Designing an antibody Fv against a HicA family toxin

Our target is a bacterial HicA family toxin from a type II toxin-antitoxin system: MSKFDKLVKRILDGQSISYKEAETLLKKMGFDLRIRGSHHVFSKPDHERNVSLKIRNQLLSYQIRLLQEVLKDHGY

We start from this Fv, with its heavy chain (HC) and light chain (LC) each numbered sequentially: VH: QVQLVQSGAEVKKPGASVKVSCKAFGYTFTKNNIHWVRQAPGQGLEWVGWIKPKKGTTKYAQKFQGRVTMTRDTSISTAYMELSRLRSDDTAVYYCARMKYLKGHRVLDVWGQGTMVTVSS VL: DIQMTQSPSSVSASVGDRVTIACRASQDIDDFLNWYQQRPGKAPQLLIYAASSLHSGVPSRFSGSGSGTDFTLTINSLQPEDFATYYCQQNLNYPFTFGGGTKLEIK

A model of the two together, with the target as the first chain:
């Protein structure tokens, strides 16, 4: 299992991850980062759902659920 | 069952426009991008562009920029591709296809039956 | 733009043969490679995604391999219904680009 696959599994299992891990995941999935104040907004042109995050050592539960939805949108 | 059904064959003269429709069945139309791909007789596949049905956002291959317009009507789950200033080398079968993600990969998993557009003088 | 090159352009083989079709990308596309099958007069159908993953309902005699720039589609034990043209397609970047196709003729 790759580092990417392990990270995907952690998110789908409901485990929290850091902002840095989320950034790595989203960039590898083809999202572009745009910074708007304290929010880091991830988007990609052919995908409807944006992801807005703040830098944290441990993302909040709703942010993990958002990432789960993004992963489901991508067939995970 | 998921299905895309396209409008019938068209014969056009050079300089005219054509508008091909693609009606979606069996899934939520606004959840997936619709791509258009063409195939000239005896030739390979060429990507034309996509439309995001929910917002109507489009992206076109550079070759078609300025001549192609993709639209949709979400109330009837239908996507459209209009190609203007037709030339004889626009003669092709035009396919619509649904894009889906499978394990992070973009695939065209369901295709319409194709619409033959013939451009002749 | 990423160019996709397929070889051979056509192949003639007998039922039961093993056939391989090559696809090369002009730059590293990791595993962002799909294969489509197009039977005469029909729309293309998704066969393989992520270079090696079989789409739902695809017979196990089909397999794909490769990563980076060099990819292979293999058909083990060729069947009459496999008479078709096969296209590779990169899905890493827009525009999506397809290989020129490989027409498989069954003797």
């Amino acid at each position: 299992m790759s580092k990417f696959d392990k990270l995907v599994k952690r998110i789908l299992d409901g485990q929290s991850i850091s902002y840095k891990e989320a950034e790595t995941l989203l960039k590898k999935m083809g999202f572009d980062l745009r910074i708007r104040g304290s929010h880091h907004v991830f988007s990609k042109p052919d995908h409807e759902r944006n992801v807005s995050l703040k830098i944290r050592n441990q993302l909040l539960s709703y942010q993990i659920r958002l990432l789960q939805e993004v992963l489901k949108d991508h067939g995970y | 069952q998921v299905q895309l059904v396209q409008s019938g064959a068209e014969v056009k003269k050079p300089g005219a426009s054509v508008k091909v429709s693609c009606k979606a069945f069996g899934y939520t139309f606004t959840k997936n991008n619709i791509h258009w791909v063409r195939q000239a007789p005896g030739q390979g596949l060429e990507w034309v562009g996509w439309i995001k049905p929910k917002k109507g956002t489009t992206k076109y291959a550079q070759k078609f920029q300025g001549r192609v317009t993709m639209t949709r009507d979400t109330s009837i789950s239908t996507a459209y591709m209009e190609l203007s200033r037709l030339r004889s080398d626009d003669t092709a079968v035009y396919y619509c296809a649904r894009m889906k993600y499978l394990k992070g990969h973009r695939v065209l998993d369901v295709w319409g039956q194709g619409t033959m557009v013939t451009v002749s003088s | 733009d990423i160019q996709m090159t397929q070889s051979p352009s056509s192949v003639s083989a007998s039922v039961g043969d093993r056939v391989t079709i090559a696809c090369r990308a002009s730059q590293d596309i990791d595993d962002f490679l799909n294969w489509y099958q197009q039977r005469p007069g029909k729309a293309p159908q998704l066969l393989i995604y992520a270079a090696s993953s079989l789409h739902s309902g695809v017979p196990s005699r089909f397999s794909g391999s490769g990563s980076g720039t060099d990819f292979t589609l293999t058909i083990n034990s060729l069947q009459p219904e496999d008479f078709a043209t096969y296209y590779c397609q990169q899905n890493l970047n827009y525009p999506f680009t397809f290989g020129g196709g490989t027409k498989l003729e069954i003797k």

Every structure and every effect of a mutation that we discuss is computed by a prediction model, not measured.

We begin with HC K103->L, in CDR-H3, which is predicted to impair binding. It trades a charged side chain for a hydrophobic one, but neither version is placed reliably on the target, so contacts cannot tell us why. The starting design remains the parent, the best design so far.

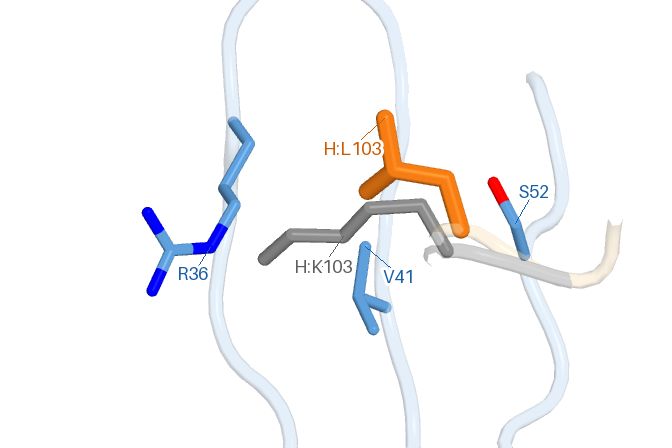
HC K103->L near target R36, V41 and S52, with the old binder overlaid on the new pose, the old side chain gray, the new one orange and target residues blue. The close-ups each come from a single predicted structure, whose polar contacts are dashed; some don't hold up in repeat predictions, and the text doesn't count them.

At the same position, HC K103->R is predicted to improve binding. A defined pose now appears, in which HC R103 hydrogen-bonds through its backbone to target H74 and Y76 and rests against Y76. Perhaps arginine's flat, charged end suits that aromatic ring. This variant becomes the parent.

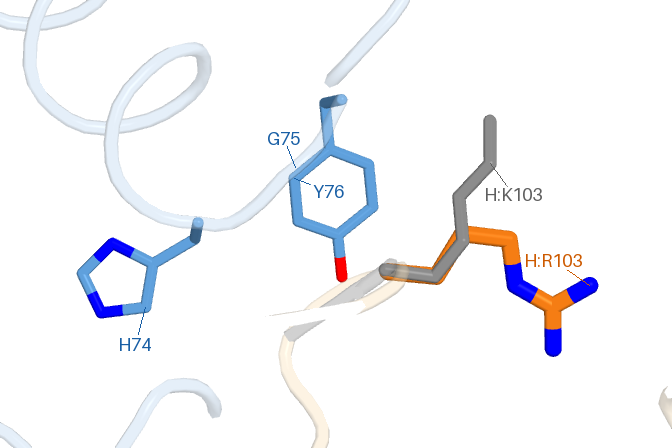
HC K103->R beside target H74, G75 and Y76.

In CDR-H1, HC N33->R is predicted to impair binding severely. The asparagine hydrogen-bonds to the backbone of target D46, whereas with arginine the whole pose becomes uncertain. A long, positive side chain apparently fits poorly in these surroundings, and we keep the parent.

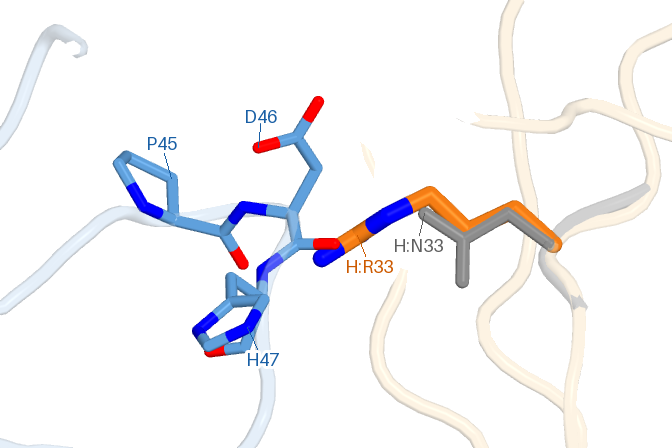
HC N33->R, overlaid on the parent's pose, near target P45, D46 and H47.

Now we combine HC N33->R, HC K52->S and LC D31->N, and the set is predicted to improve binding greatly. HC R33 exchanges the asparagine's backbone hydrogen bond for a salt bridge with target D46. In CDR-H2, HC S52 only grazes target P45, giving up the lysine's hydrogen bond there, its packing and its salt bridge to target E48. In CDR-L1, LC N31 hydrogen-bonds to target S2 and D5, where the aspartate had no lasting contact. A neutral amide plausibly suits that acidic neighbor better.

The pose also shifts. LC D28 pairs with target K3 and LC D30 hydrogen-bonds to target S2 and the F4 backbone, while HC R106 escapes the like charge of target K44. HC W50 and HC Y101 lose their packing against target D46 and K44, respectively. We cannot credit any single mutation, and all three enter the new parent.

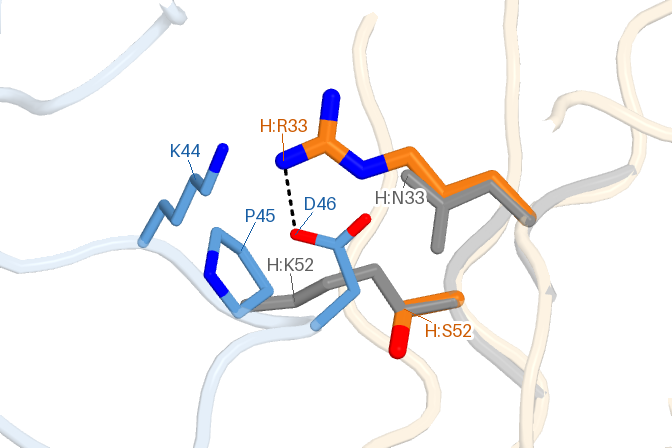
HC K52->S and HC N33->R near target K44, P45 and D46, with the old binder overlaid on the new pose.

Together, HC S52->K, HC Y101->W and LC F32->M are predicted to impair binding sharply. In the parent, HC Y101 hydrogen-bonds to target K44 and D46 and leans on H74, while LC F32 lies against target F4 and K28. The variant has no dependable pose. Losing the hydroxyl, losing the phenyl ring or restoring lysine in the presence of HC R33 could each be responsible.

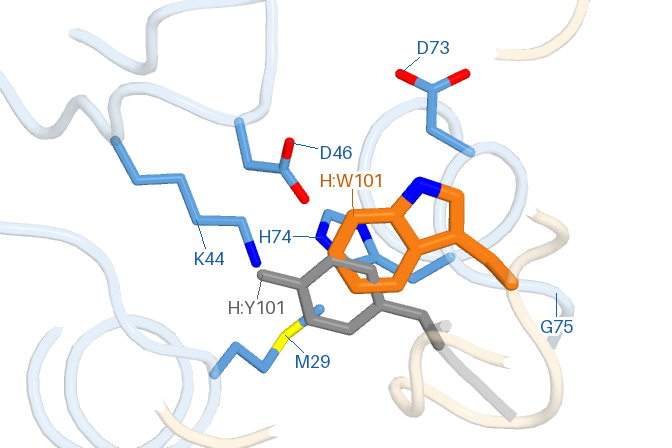
HC Y101->W among target M29, K44, D46 and H74.

HC G104->E, on its own, is predicted to impair binding greatly. The glycine makes a main-chain hydrogen bond with the backbone of target H74, and with glutamate no clear pose emerges. We can infer that this part of CDR-H3 needs glycine's small size or flexibility.

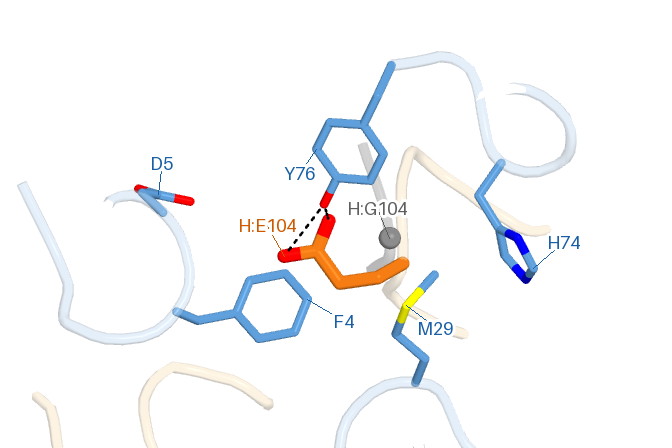
HC G104->E among target F4, D5, M29, H74 and Y76.

Next comes HC Y101->R, which is predicted to impair binding strongly. The tyrosine's hydrogen bonds give way to a positive charge close to target K44, which probably repels it. HC R33 also loses target D46, and HC G104 loses its bond to target H74. New packing of LC D30 on target K3 and LC S67 on target S2 does not appear to compensate.

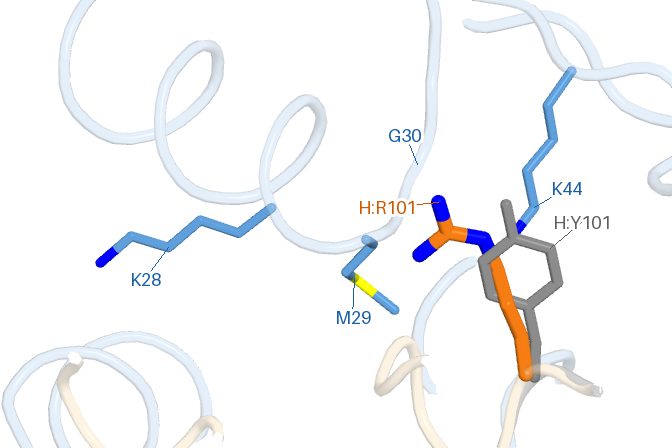
HC Y101->R near target K28, M29, G30 and K44, with the old binder overlaid on the new pose.

The combination of HC M99->P, HC R103->Y and LC N31->D is predicted to impair binding severely, and leaves the pose unresolved. HC M99 only skims target D46, but proline could distort the loop. The other mutations replace the arginine lying against target Y76 and put an acid where LC N31 meets target D5. We cannot separate these effects.

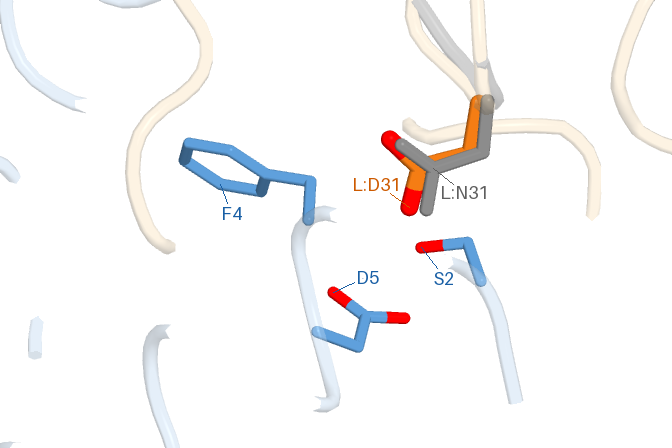
LC N31->D, overlaid on the parent's pose, near target S2, F4 and D5.

With HC R33->A, predicted binding is essentially unchanged. Alanine gives up both the packing and the salt bridge with target D46, so those contacts seem dispensable, even though the arginine arrived as part of a large gain. The parent keeps HC R33.

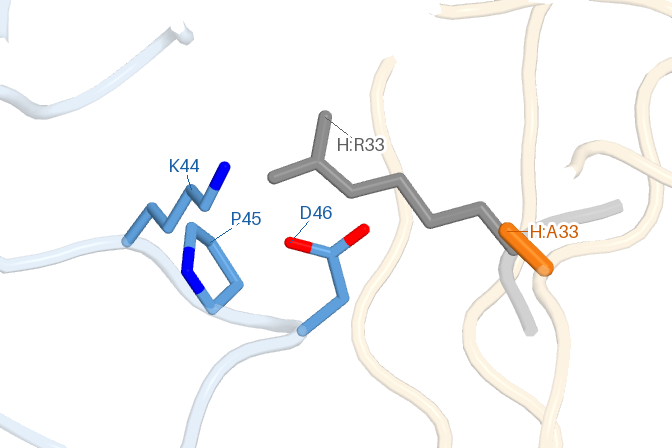
HC R33->A beside target K44, P45 and D46.

Over in CDR-H2, HC K54->Y leaves predicted binding about the same. The lysine only brushes target E48 and the tyrosine finds no steady partner, so little is lost or gained. The parent stands.

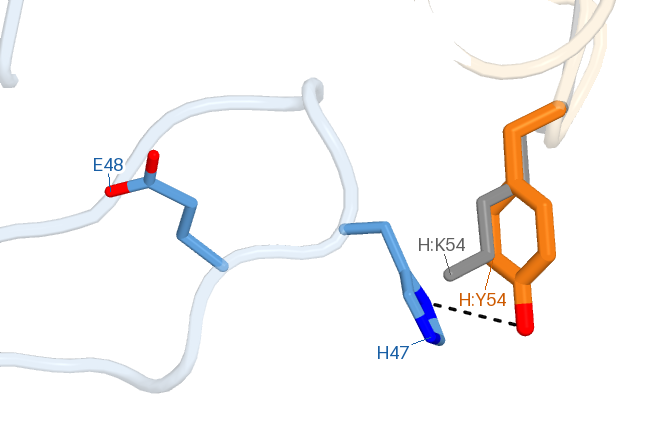
HC K54->Y near target H47 and E48.

Turning to CDR-L3, LC Y94->N is predicted to improve binding. Neither side chain holds a contact with the target, although elsewhere HC R106 now settles against target M29. The effect may be indirect, as local contacts do not explain it. We carry this mutation forward in the new parent.

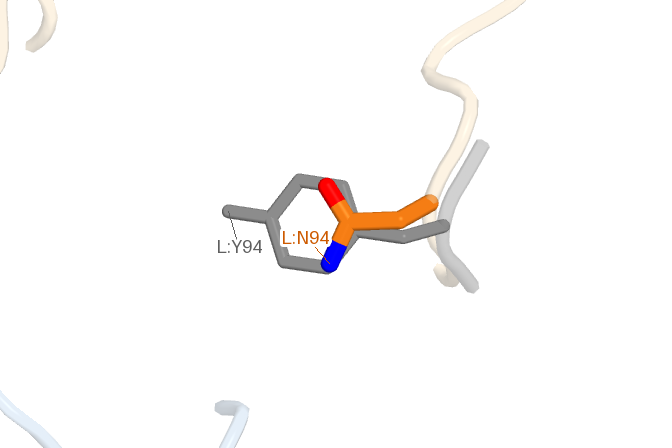
LC Y94->N, with no target residue close enough to be drawn.

A variant with HC K31->D, HC T57->E and LC D30->S is predicted to impair binding greatly, and it adopts a different pose. In the parent, LC D30 hydrogen-bonds to target S2 and the F4 backbone and forms a salt bridge with target K28. Serine keeps none of this. HC T57 rests on target P45, whereas glutamate ends up near the like charge of target E48. Either change could matter, while HC position 31 has no stable contact before or after.

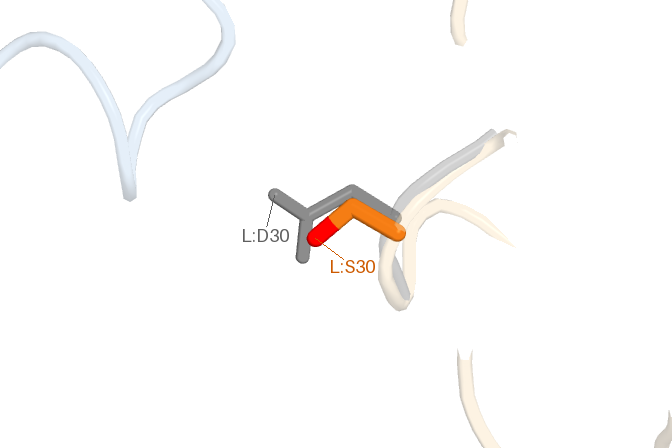
LC D30->S, with the old binder overlaid on the new pose and no target residue close enough to be drawn.

Taken together, HC T57->V, HC Y101->Q and LC D30->S are predicted to impair binding heavily. The parent's residues engage target P45, the K44 and D46 pair, and the patch around F4, respectively, and the variant cannot be placed with confidence. Removing the aromatic ring and the acid is a plausible cause, though neither is isolated here.

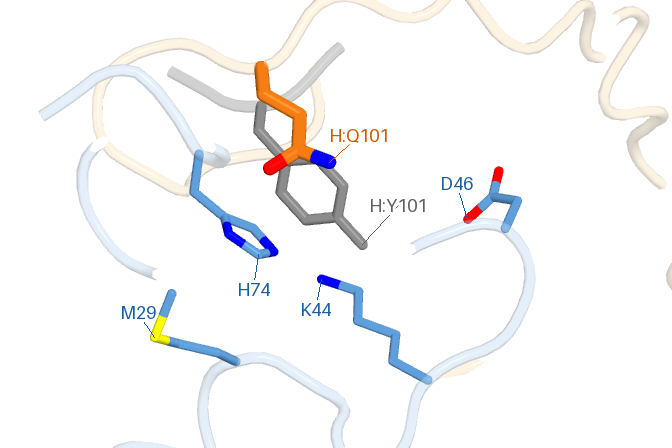
HC Y101->Q among target M29, K44, D46 and H74.

We then take HC Y101->K, HC H105->V and LC D28->R, which are predicted to impair binding severely, with no settled pose. HC H105 and LC D28 make only glancing contact with target F4 and K3, respectively. We might suspect the lost tyrosine, or the new positive charges near target K44 and K3.

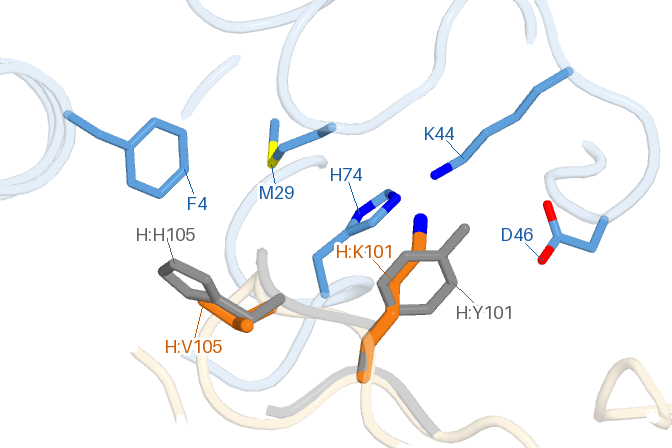
HC Y101->K and HC H105->V, overlaid on the parent's pose, near target F4, K44, D46 and H74.

HC G104->Q is predicted to impair binding greatly. The parent's backbone bond to target H74 gives way to an uncertain pose. Since neutral glutamine fares like glutamate, bulk or backbone geometry is a likelier explanation than charge.

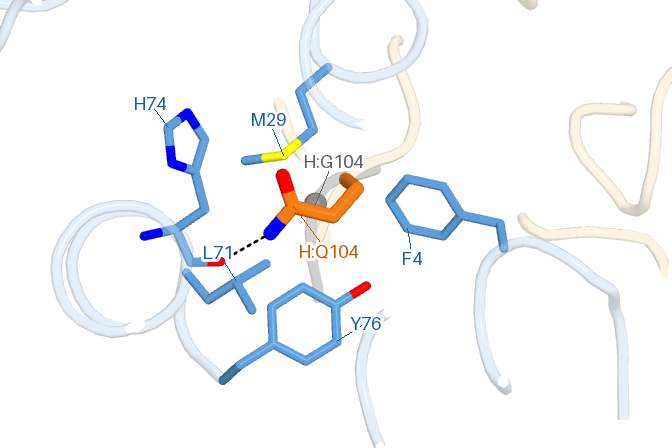
HC G104->Q among target F4, M29, L71, H74 and Y76.

For HC K54->R, we see no appreciable change in predicted binding. In the current parent the lysine forms a salt bridge with target E48. Arginine simply lies against that residue, and HC K55 loses its packing on target P45. This edge of the interface seems tolerant, and we retain the lysine.

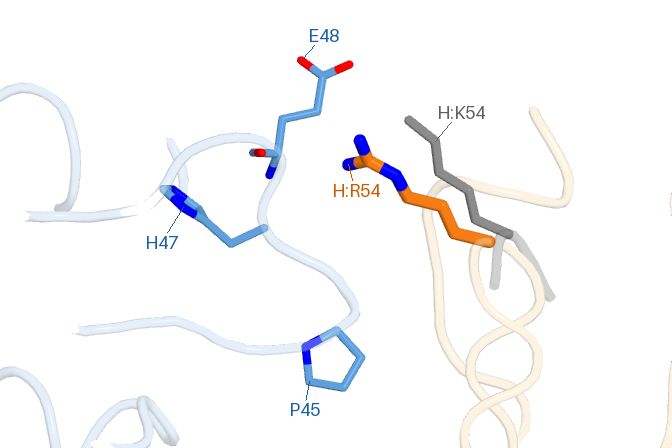
HC K54->R near target P45, H47 and E48.

Back in CDR-L1, LC D28->L is predicted to impair binding. The aspartate just reaches target K3, and leucine makes no persistent contact. So light a touch explains little, but attraction between opposite charges may help even at a distance.

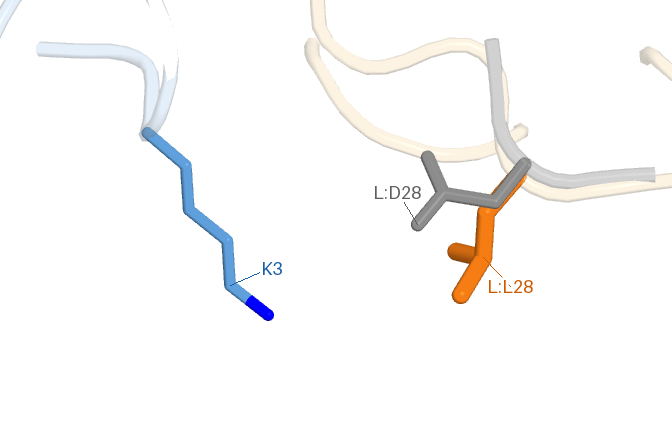
LC D28->L near target K3.

The best design overall carries HC N33->R, HC K52->S, HC K103->R, LC D31->N and LC Y94->N, and is predicted to bind far better than the start, with a confidently modelled interface: VH: QVQLVQSGAEVKKPGASVKVSCKAFGYTFTKNRIHWVRQAPGQGLEWVGWISPKKGTTKYAQKFQGRVTMTRDTSISTAYMELSRLRSDDTAVYYCARMKYLRGHRVLDVWGQGTMVTVSS VL: DIQMTQSPSSVSASVGDRVTIACRASQDIDNFLNWYQQRPGKAPQLLIYAASSLHSGVPSRFSGSGSGTDFTLTINSLQPEDFATYYCQQNLNNPFTFGGGTKLEIK

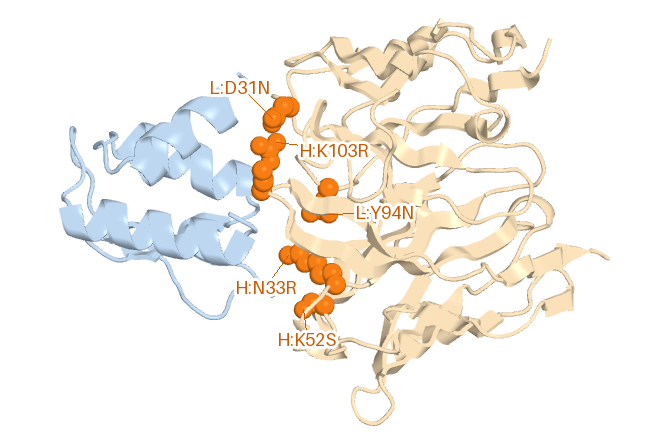
The whole final complex, with the target pale blue, the binder pale orange and side chains that differ from the start as orange spheres.

So what does this target want? In CDR-H3, the predictions favor tyrosine at HC 101, offering hydrogen bonds to target K44 and D46 and a ring for target H74. They favor arginine at HC 103 against target Y76, and glycine at HC 104, where the loop's backbone meets that of target H74. HC R106 adds contacts with target K28 and M29.

On the light chain, the favored design has acids at LC 28 and LC 30, facing target K3 and K28, a neutral amide at LC 31 for target S2 and D5, and an aromatic ring at LC 32 against target F4 and K28. The evidence for LC 30 to 32 comes only from combined mutations. Away from direct contact, asparagine is preferred to tyrosine at LC 94.

The salt bridges from HC 33 and HC 54 look optional, and arginine at HC 33 fares well only in designs that also have HC S52 and LC N31. Above all, the predictions favor keeping bulk out of HC 104, keeping positive charge at HC 101 away from target K44, and leaving the polar contacts of CDR-L1 intact.